The most distinctive residue of this site is a threonine in a surface loop, where the starting nanobody's framework and CDR3 converge. The target is deoxyribose-phosphate aldolase from Clostridia. Nothing here is measured: the structures and the effects on binding are all computed predictions.

Target sequence: MENMFNRDLSRCIDISCVKANHTLAEIDAMIESAIKYQFVCVFALPSFTKYIADKLKEETAVNIGGTVGFPTGADTTASKVFQAKELLSFGADELDMVINITQMKSHNFDVVYHDIKAVVDIAGGRPVKSIIETAYLTVDEIRKASEIAEKAGVSFIKTGTGWSGQPTTVEHIRTIKEVVQNRVKIKAAGGIRSLDTLVQMKNAGCDRFGIGVSSALKIMEEAGQK

Starting nanobody: QVQLVESGGGSAQPGGSLRLSCAVSGSIQSISKLGWFRQAPGKQRELVARITVDNGLINYADSVKGRFTISRDNGWNTVYLQSNSLKPEDSAVYYCNVNQRDRRTYLPIDYWGQGTQVTVSS

Co-folded model of the target and the binder:
């Protein structure tokens, strides 16, 4: 067996380069690691999505991710629909969209619902993950956003963008899990820097993990050392 | 489980044509992509052409653009590769591939045919 790594672990990981200042060299390193470890989905900001799709076109086990309304979620719904269509035309297999956080904080729940639903509809059966950005929400708002996202038909509720400055907590995951149970999956992102953190989140009910390149490599190395 | 059976391979002269077919059977719901890959002796398997079911997006390898056409029937039970203007470098084993999205996990699952040989005279 030439590729000795924990595949059960890597098949829970979406690897990402989603900071504004990521370079082509960092994108290439991410692509290389995704092929090596067979990470599930590769995410970058939209301007690199076509490049990534072209580089991964020979891979059948590694999906192309698209980010919609990232990171603020404040784009108009028509703009998010256009972003989604464009990313799909580049070959995106999964979409991570940011909900309209400012409308969520303003309790304009119908607006939040229709915004998510529009992206789900454009995705045409592809998995959509709604990023609710838990760091900006109260517990009651997390519950309500989870209900809205489930009603809109998302495949996952995703905790954060990584841009808030605050990590995802186990409490965030438990709050989402209480609402959606096993009907909608959970993706955690933001602050996952060790295998121990990932395991705690998995035990709390998380199904997928959005992790940056250096942390993902560290976590895979830790799992290999046992 | 998805089963794939390729046909239509064989020998051709340079400039000739072959039409490959792949019969797709089994659990065909949630198929996300269908297509053709090929592998020549001593080389890595490479993409030839692939269709994304959800939006009809087609990807061709640069080496076959304008010469090969991928298509399918309405039910996605058969995928075709019309291979025109064949060159000796097109000689390879051609594999049908189906990528299925697992309904429970959303993970991609691969299925591969046994392959069909295409040989173009030098």
């Amino acid at each position: 067996m030439e590729n000795m790594f924990n595949r059960d672990l890597s098949r829970c990981i979406d690897i990402s380069c989603v900071k504004a200042n990521h370079t082509l060299a960092e994108i290439d390193a991410m692509i290389e690691s995704a092929i090596k470890y067979q990470f599930v989905c590769v995410f970058a900001l939209p301007s690199f999505t076509k490049y990534i799709a072209d580089k991964l076109k020979e891979e059948t086990a590694v999906n192309i991710g698209g980010t919609v309304g990232f990171p603020t979620g404040a784009d108009t719904t028509a703009s998010k629909v256009f972003q989604a269509k464009e990313l799909l035309s580049f070959g995106a297999d999964e979409l991570d969209m940011v909900i309209n956080i400012t409308q969520m904080k303003s309790h304009n729940f119908d607006v939040v619902y229709h915004d998510i639903k529009a992206v789900v509809d454009i995705a045409g059966g592809r998995p959509v993950k709604s990023i609710i950005e838990t760091a900006y929400l109260t517990v009651d708002e997390i519950r309500k956003a989870s209900e809205i996202a489930e009603k809109a038909g998302v495949s996952f509720i995703k905790t954060g963008t990584g841009w808030s400055g605050q990590p995802t907590t186990v409490e965030h995951i438990r709050t989402i899990k209480e609402v959606v149970q096993n009907r909608v999956k959970i993706k955690a992102a933001g602050g996952i820097r060790s295998l121990d953190t990932l395991v705690q989140m998995k035990n709390a009910g998380c199904d997928r993990f959005g992790i940056g390149v250096s942390s993902a490599l560290k976590i895979m190395e830790e799992a290999g050392q046992k | 489980q998805v089963q794939l059976v390729e046909s239509g391979g064989g020998s051709a002269q340079p400039g000739g044509s072959l039409r490959l077919s792949c019969a797709v059977s089994g659990s065909i719901q949630s198929i996300s992509k269908l297509g053709w890959f090929r592998q020549a002796p001593g080389k890595q398997r490479e993409l030839v052409a692939r269709i994304t079911v959800d939006n009809g997006l087609i990807n061709y390898a640069d080496s076959v653009k304008g010469r090969f056409t991928i298509s399918r029937d309405n039910g996605w039970n058969t995928v075709y590769l019309q291979s025109n203007s064949l060159k000796p470098e097109d000689s390879a084993v051609y594999y049908c591939n189906v990528n299925q999205r697992d309904r429970r996990t959303y993970l991609p699952i691969d299925y591969w045919g046994q392959g069909t040989q295409v040989t173009v005279s030098s």

Numbering runs sequentially along each chain and follows no antibody scheme. That threonine is the target's Thr60, met by the binder's Phe37, Asn99, Asp110 and Trp112. Elsewhere, the binder's Lys33 forms a salt bridge with the target's Asp93, CDR2 reaches the target's Lys57 and Arg126, and CDR3 lies across the target's Val40, Pro127 and Phe156. Every substitution is in the binder, and each round is compared with the working design, meaning the best one so far.

## Round 1: Arg104Thr

Where Arg104Thr is made in CDR3, predicted affinity is preserved. Arg104 hydrogen bonds through its backbone to the target's Lys185, while threonine only grazes that residue. Both the bond and the long, charged side chain therefore look dispensable. The starting nanobody remains the working design.

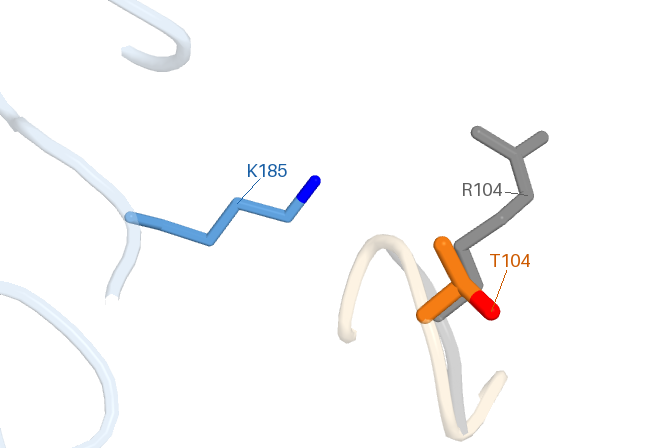
Arg104Thr beside the target's Lys185, with the old side chain in gray, the new one in orange and target residues in blue. Throughout, dashed lines are the polar contacts of just the one model drawn; a bond that most other predictions lack is treated as absent in the text.

## Round 2: Ile31Tyr

The Ile31Tyr variant's predicted affinity for the target increases. Neither residue makes a lasting target contact from this CDR1 position, so direct contacts do not explain the gain. A salt bridge does appear elsewhere, between the binder's framework Asp62 and the target's Lys57, which may reflect slightly different seating. Tyr31 is carried forward.

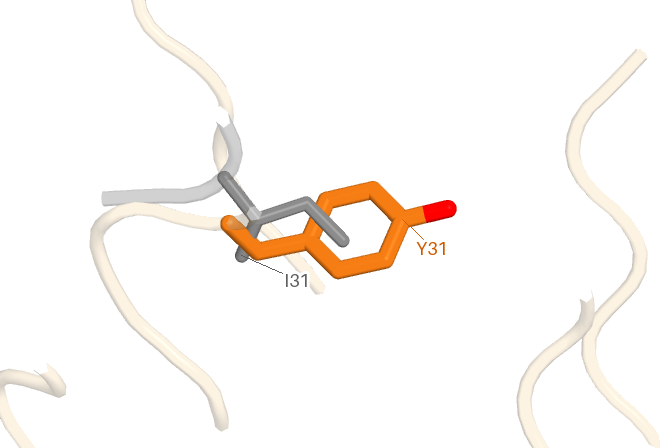
Ile31Tyr, with no target residue close enough to be drawn.

## Round 3: Arg104Thr and Ile109Val

For Arg104Thr with Ile109Val, both in CDR3, the computed binding outcome is a wash. Thr104 again gives up the backbone hydrogen bond to the target's Lys185. Position 109 has no sustained target contact as either residue, so removing a methyl group plausibly costs nothing. Neither substitution is kept.

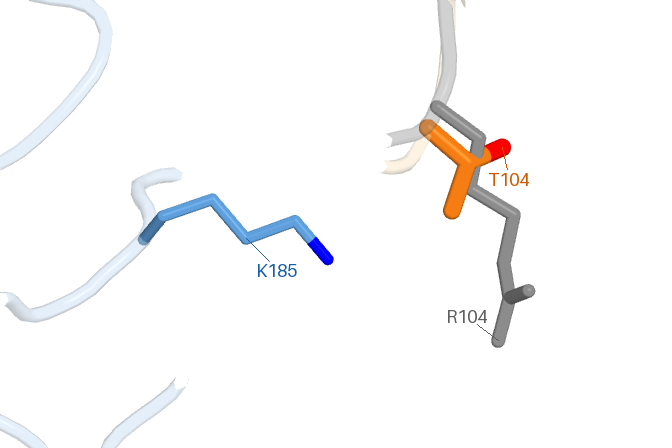
Arg104Thr next to the target's Lys185.

## Round 4: Arg50Glu and Leu107Ile

Arg50Glu in CDR2 with Leu107Ile in CDR3 is predicted to reduce affinity sharply. In the working design, Arg50 hydrogen bonds to the backbone of the target's Lys57 and Glu59, and Leu107 rests against the target's Arg11 and Val40.

The variant cannot be placed reliably, so its contacts are unknown. Glutamate cannot donate arginine's hydrogen bonds and would bring negative charge to an acidic loop, while isoleucine branches closer to the backbone than leucine. Either could be responsible, and both are discarded.

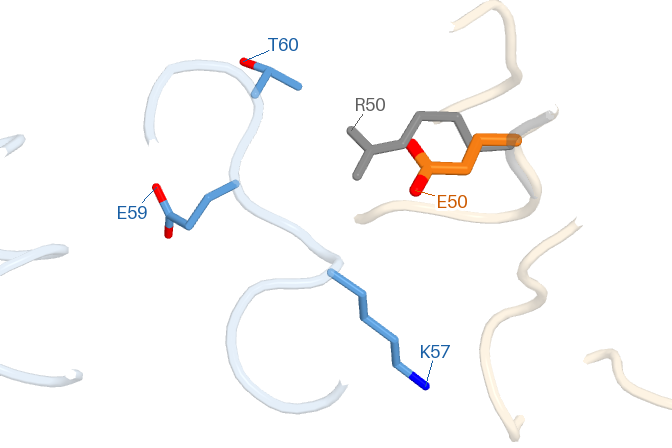
Arg50Glu laid onto the earlier design's pose, near the target's Lys57, Glu59 and Thr60.

## Round 5: Arg101His and Arg104Tyr

With Arg101His and Arg104Tyr in CDR3, the binder is expected to bind about as avidly as the working design. Arg101 lies against the target's Arg126 and Pro127, and histidine retains only the proline contact. Tyr104 loses the backbone bond to the target's Lys185 and just brushes it. Neither arginine seems essential, but the pair is not adopted.

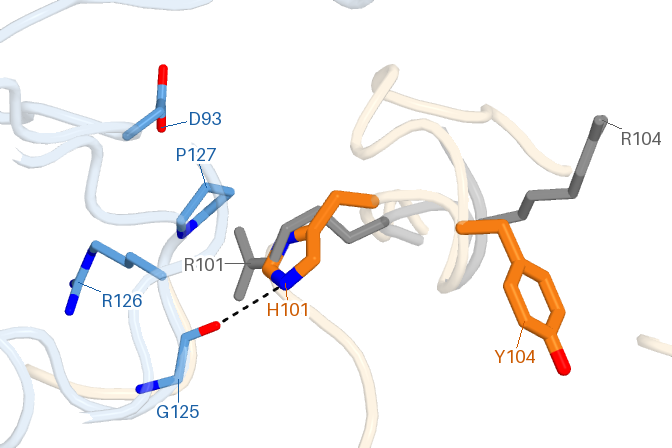
Arg101His and Arg104Tyr, with the target's Asp93, Gly125, Arg126 and Pro127.

## Round 6: Arg104Thr

Arg104Thr, now alone on the Tyr31 background, moves predicted binding in neither direction. The backbone hydrogen bond to the target's Lys185 again fades to a glancing contact, supporting the view that position 104 contributes little. The working design keeps its arginine.

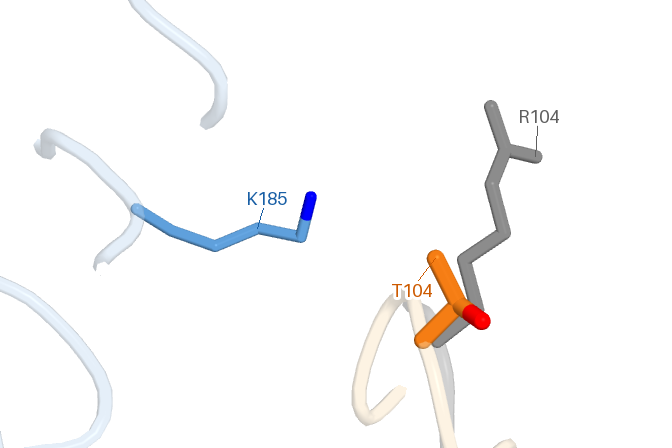
Arg104Thr and the target's Lys185.

## Round 7: Leu57Lys

Where Leu57Lys is made in CDR2, predicted affinity falls steeply. The binder's Leu57 only skims the target's Leu88, Ser89, Phe90 and Gly91, at the end of a helix, yet the lysine variant has no dependable modelled pose. Leucine may suit this partly hydrophobic edge better than a polar side chain does, or it may support the shape of CDR2. Leucine stays.

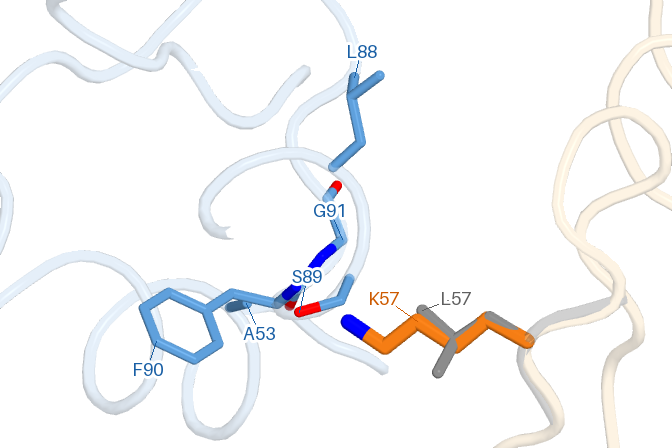
Leu57Lys laid onto the earlier design's pose, beside the target's Ala53, Leu88, Ser89, Phe90 and Gly91.

## Round 8: Ser32Ala

The Ser32Ala variant's predicted affinity is maintained. This CDR1 position makes no persistent target contact with or without its hydroxyl. The binder's Trp112 settles against the target's Thr60, without evident benefit, and the substitution is not taken up here.

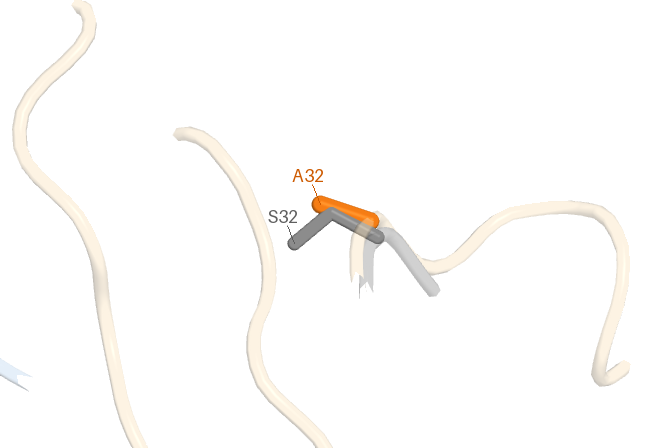
Ser32Ala, with no target residue near enough to be shown.

## Round 9: Gln29Leu

For Gln29Leu in CDR1, the computed outcome against the working design is a draw. Neither side chain engages the target steadily, but other contacts move. The binder's Ser30 hydrogen bonds to the backbone of the target's Gly124, and Tyr31 both touches the target's Gly125 and bonds to its backbone.

Meanwhile, the binder's Arg50 lets go of the target's Glu59, and Arg101 leaves the target's Arg126. These changes may offset one another. Gln29 is retained.

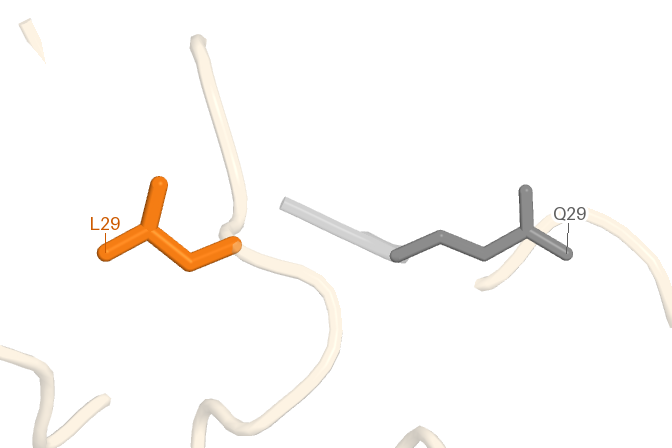
Gln29Leu with the old binder laid onto the new pose and no target residue close enough to draw.

## Round 10: Leu107Pro

Leu107Pro in CDR3 is predicted to weaken binding greatly. Leucine sits against the target's Arg11 and Val40, whereas proline loses Val40 and hardly reaches Arg11. The binder's Arg101 also swaps the target's Arg126 and Pro127 for a hydrogen bond to Asn63, and the binder's Leu47 loses its backbone bond to the target's Glu58.

New contacts from Tyr31 to the target's Gly125 and Arg126 do not compensate. Proline probably removes useful hydrophobic reach while constraining the loop, and it is dropped.

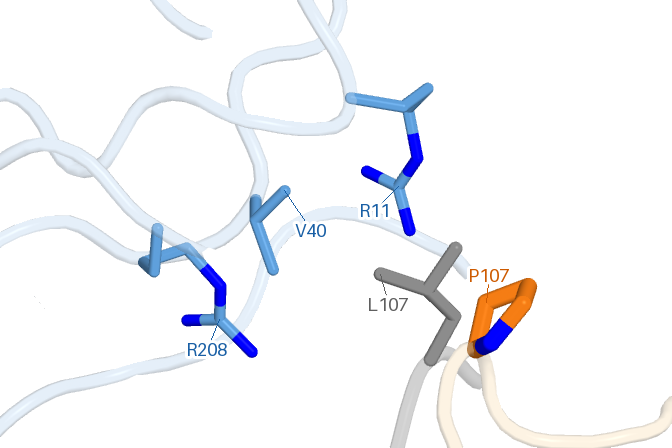
Leu107Pro among the target's Arg11, Val40 and Arg208.

## Round 11: Tyr106Phe

The binder with Tyr106Phe in CDR3 is expected to hold the target about as tightly as the working design. Both rings nestle against the target's Pro127, Ser155, Phe156 and Lys185. This suggests that the ring does the packing and the hydroxyl adds little. Tyr106 stays in place.

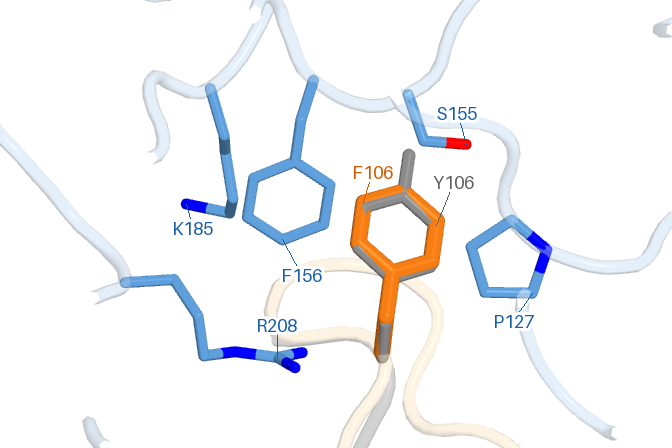
Tyr106Phe with the target's Pro127, Ser155, Phe156, Lys185 and Arg208.

## Round 12: Asn55Asp and Leu57His

Asn55Asp with Leu57His, both in CDR2, sends predicted binding steeply downward. Position 55 trades a hydrogen bond to the backbone of the target's Leu88 for a salt bridge with Arg126, and histidine loses leucine's light contact with the helix end.

The binder's Leu47 also stops packing against the target's Lys57 and Glu58, and Arg50 loses the target's Glu59. The binder's Pro108 and Trp112 gain contacts with the target's Arg11 and Thr60, respectively. The result fits a preference for leucine at 57, although Asp55 could share the blame. Neither is kept.

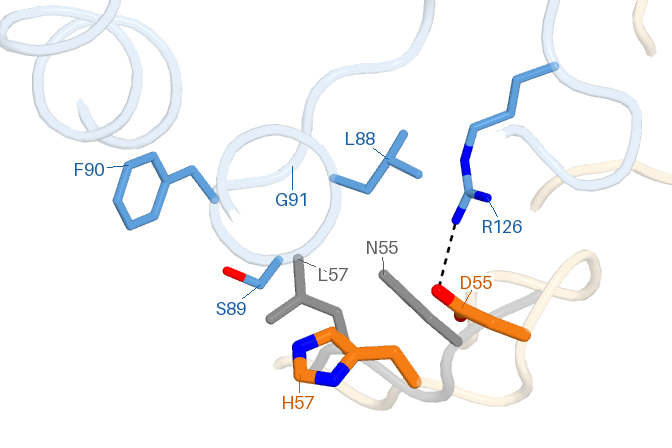
Asn55Asp and Leu57His, with the target's Leu88, Ser89, Phe90, Gly91 and Arg126.

## Round 13: Arg50Tyr and Leu107Pro

Where Arg50Tyr and Leu107Pro are made together, predicted affinity drops heavily. No credible pose emerges to show what replaces Arg50's bonds to the target's Lys57 and Glu59, or Leu107's packing against the target's Arg11 and Val40. Proline is already damaging alone, so this says little about tyrosine at 50. The working design is unchanged.

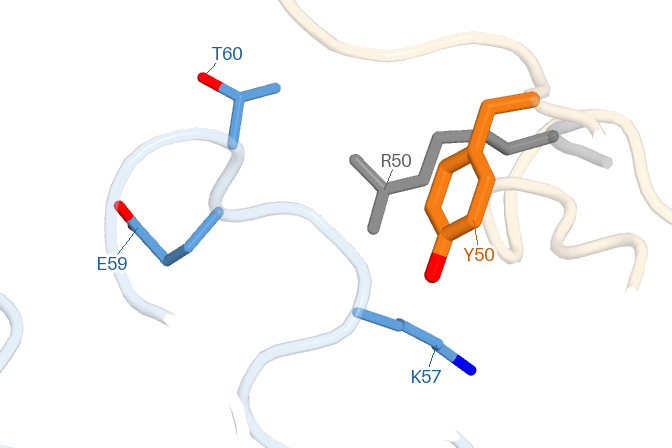
Arg50Tyr near the target's Lys57, Glu59 and Thr60.

## Round 14: Asp54Gly and Leu107Gly

The variant with Asp54Gly in CDR2 and Leu107Gly in CDR3 shows a large decrease in predicted affinity. Asp54's salt bridge with the target's Arg126 disappears, and Gly107 makes only faint contact with the target's Val40 and Arg208 in place of leucine's packing.

The binder's Asp62 also loses its salt bridge to the target's Lys57, while Thr105 gains a backbone bond to the target's Arg208. Lost charge pairing, lost packing and floppier loops could all contribute. Both glycines are rejected.

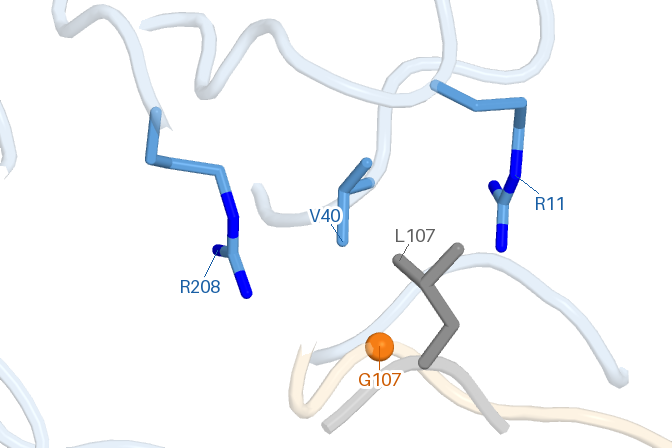
Leu107Gly with the target's Arg11, Val40 and Arg208.

## Round 15: Ser32Ala and Arg101Ile

For Ser32Ala with Arg101Ile, the computed binding outcome is a gain. Ala32 still makes no lasting target contact, while Ile101 keeps the target's Pro127 and releases Arg126. In CDR1, Ser30 bonds to the backbone of the target's Gly124, and Tyr31 lies against the target's Gly125 and Arg126. Hydrogen bonds from the binder's Leu47, Arg50 and Arg104 to the target's Glu58, Glu59 and Lys185, respectively, are lost.

Ser32Ala alone is neutral, which points toward Ile101, though a joint effect remains possible. Isoleucine plausibly suits the proline's nonpolar ring and removes a positive charge from beside the target's Arg126. Both substitutions are carried forward.

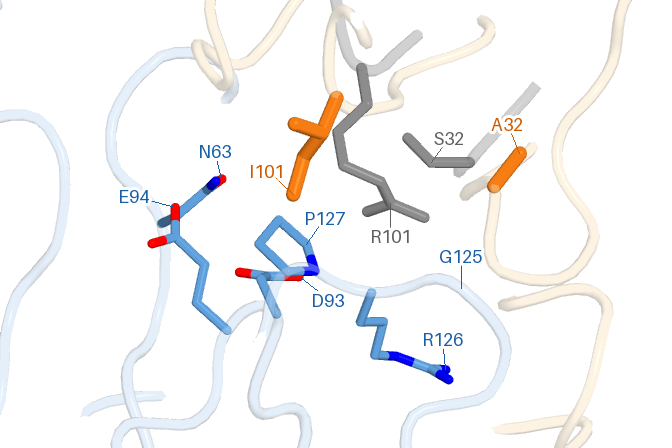
Arg101Ile and Ser32Ala, with the target's Asn63, Asp93, Glu94, Gly125, Arg126 and Pro127.

## Round 16: Arg50His and Asp110Trp

Arg50His in CDR2 with Asp110Trp in CDR3 is predicted to cut affinity severely. In the working design, Arg50 bonds to the backbone of the target's Lys57, and Asp110 both touches and hydrogen bonds to the target's Thr60. The variant's placement is too uncertain to read. Histidine may be too short, or tryptophan too bulky for the space beside the threonine. Neither is adopted.

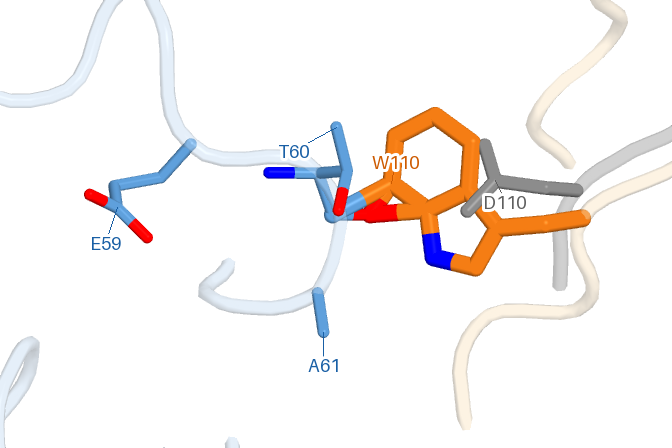
Asp110Trp beside the target's Glu59, Thr60 and Ala61.

## Round 17: Ile101Ala

With Ile101Ala, the binder is expected to bind far less avidly than the working design. Alanine loses the contact with the target's Pro127, and the pose shifts. Hydrogen bonds from the binder's Arg50, Arg103 and Tyr106 to the target's Lys57, Gly125 and Arg208, respectively, go too. Arginine, histidine and isoleucine can all reach the proline, so enough bulk here seems to help seat the binder. Ile101 stays.

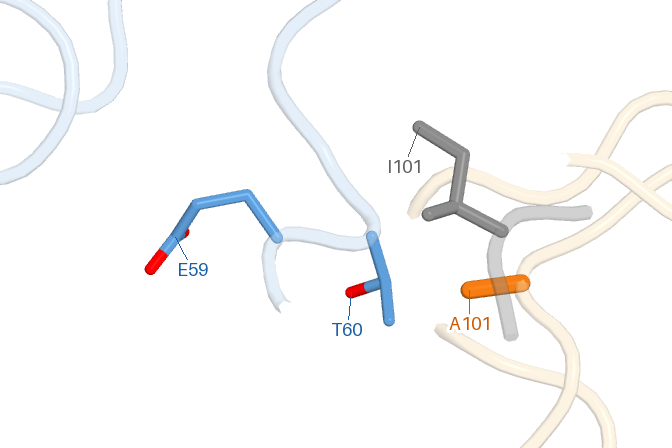
Ile101Ala with the old binder laid onto the new pose, alongside the target's Glu59 and Thr60.

## The final design and what the target favors

The best design is that of round 15, carrying Ile31Tyr, Ser32Ala and Arg101Ile. It is predicted to bind much better than the starting nanobody, with a confidently modelled interface.

Final nanobody: QVQLVESGGGSAQPGGSLRLSCAVSGSIQSYAKLGWFRQAPGKQRELVARITVDNGLINYADSVKGRFTISRDNGWNTVYLQSNSLKPEDSAVYYCNVNQIDRRTYLPIDYWGQGTQVTVSS

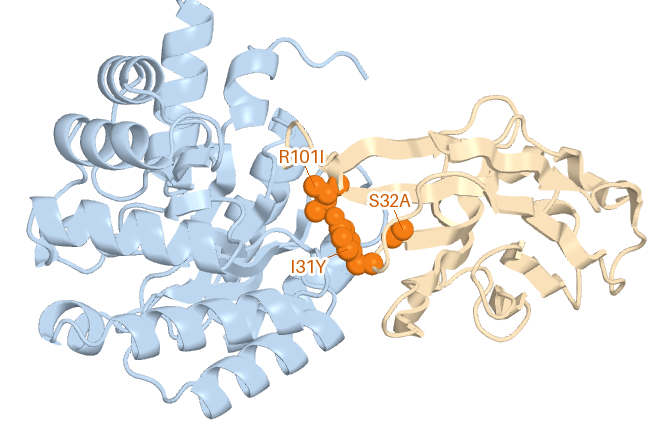
The whole final complex, with the target in pale blue, the binder in pale orange and the side chains that differ from the start as orange spheres.

The predictions favor nonpolar packing from CDR3. That means a side chain at 101 large enough to reach the target's Pro127, with isoleucine the best tried, an aromatic ring at 106 by the target's Phe156, and leucine at 107 against the target's Val40. They also favor the binder's Leu57 at the helix end and Tyr31, which ends up against the target's Gly125 and Arg126.

Polar contacts complete the modelled interface. The binder's Arg50 and Asp62 hold the target's Lys57, Asn99 and Asp110 hold Thr60, Lys33 pairs with Asp93, Asp54 pairs with Arg126, and Asn55 bonds to Leu88. None of these binder residues is changed alone, so keeping them is prudent, but their separate contributions are unknown.

Binder positions 29, 32, 104 and 109 tolerate the substitutions tried. The predictions argue most clearly against alanine at 101, proline at 107 and lysine at 57, and they caution against trusting a new salt bridge when the packing around it is lost.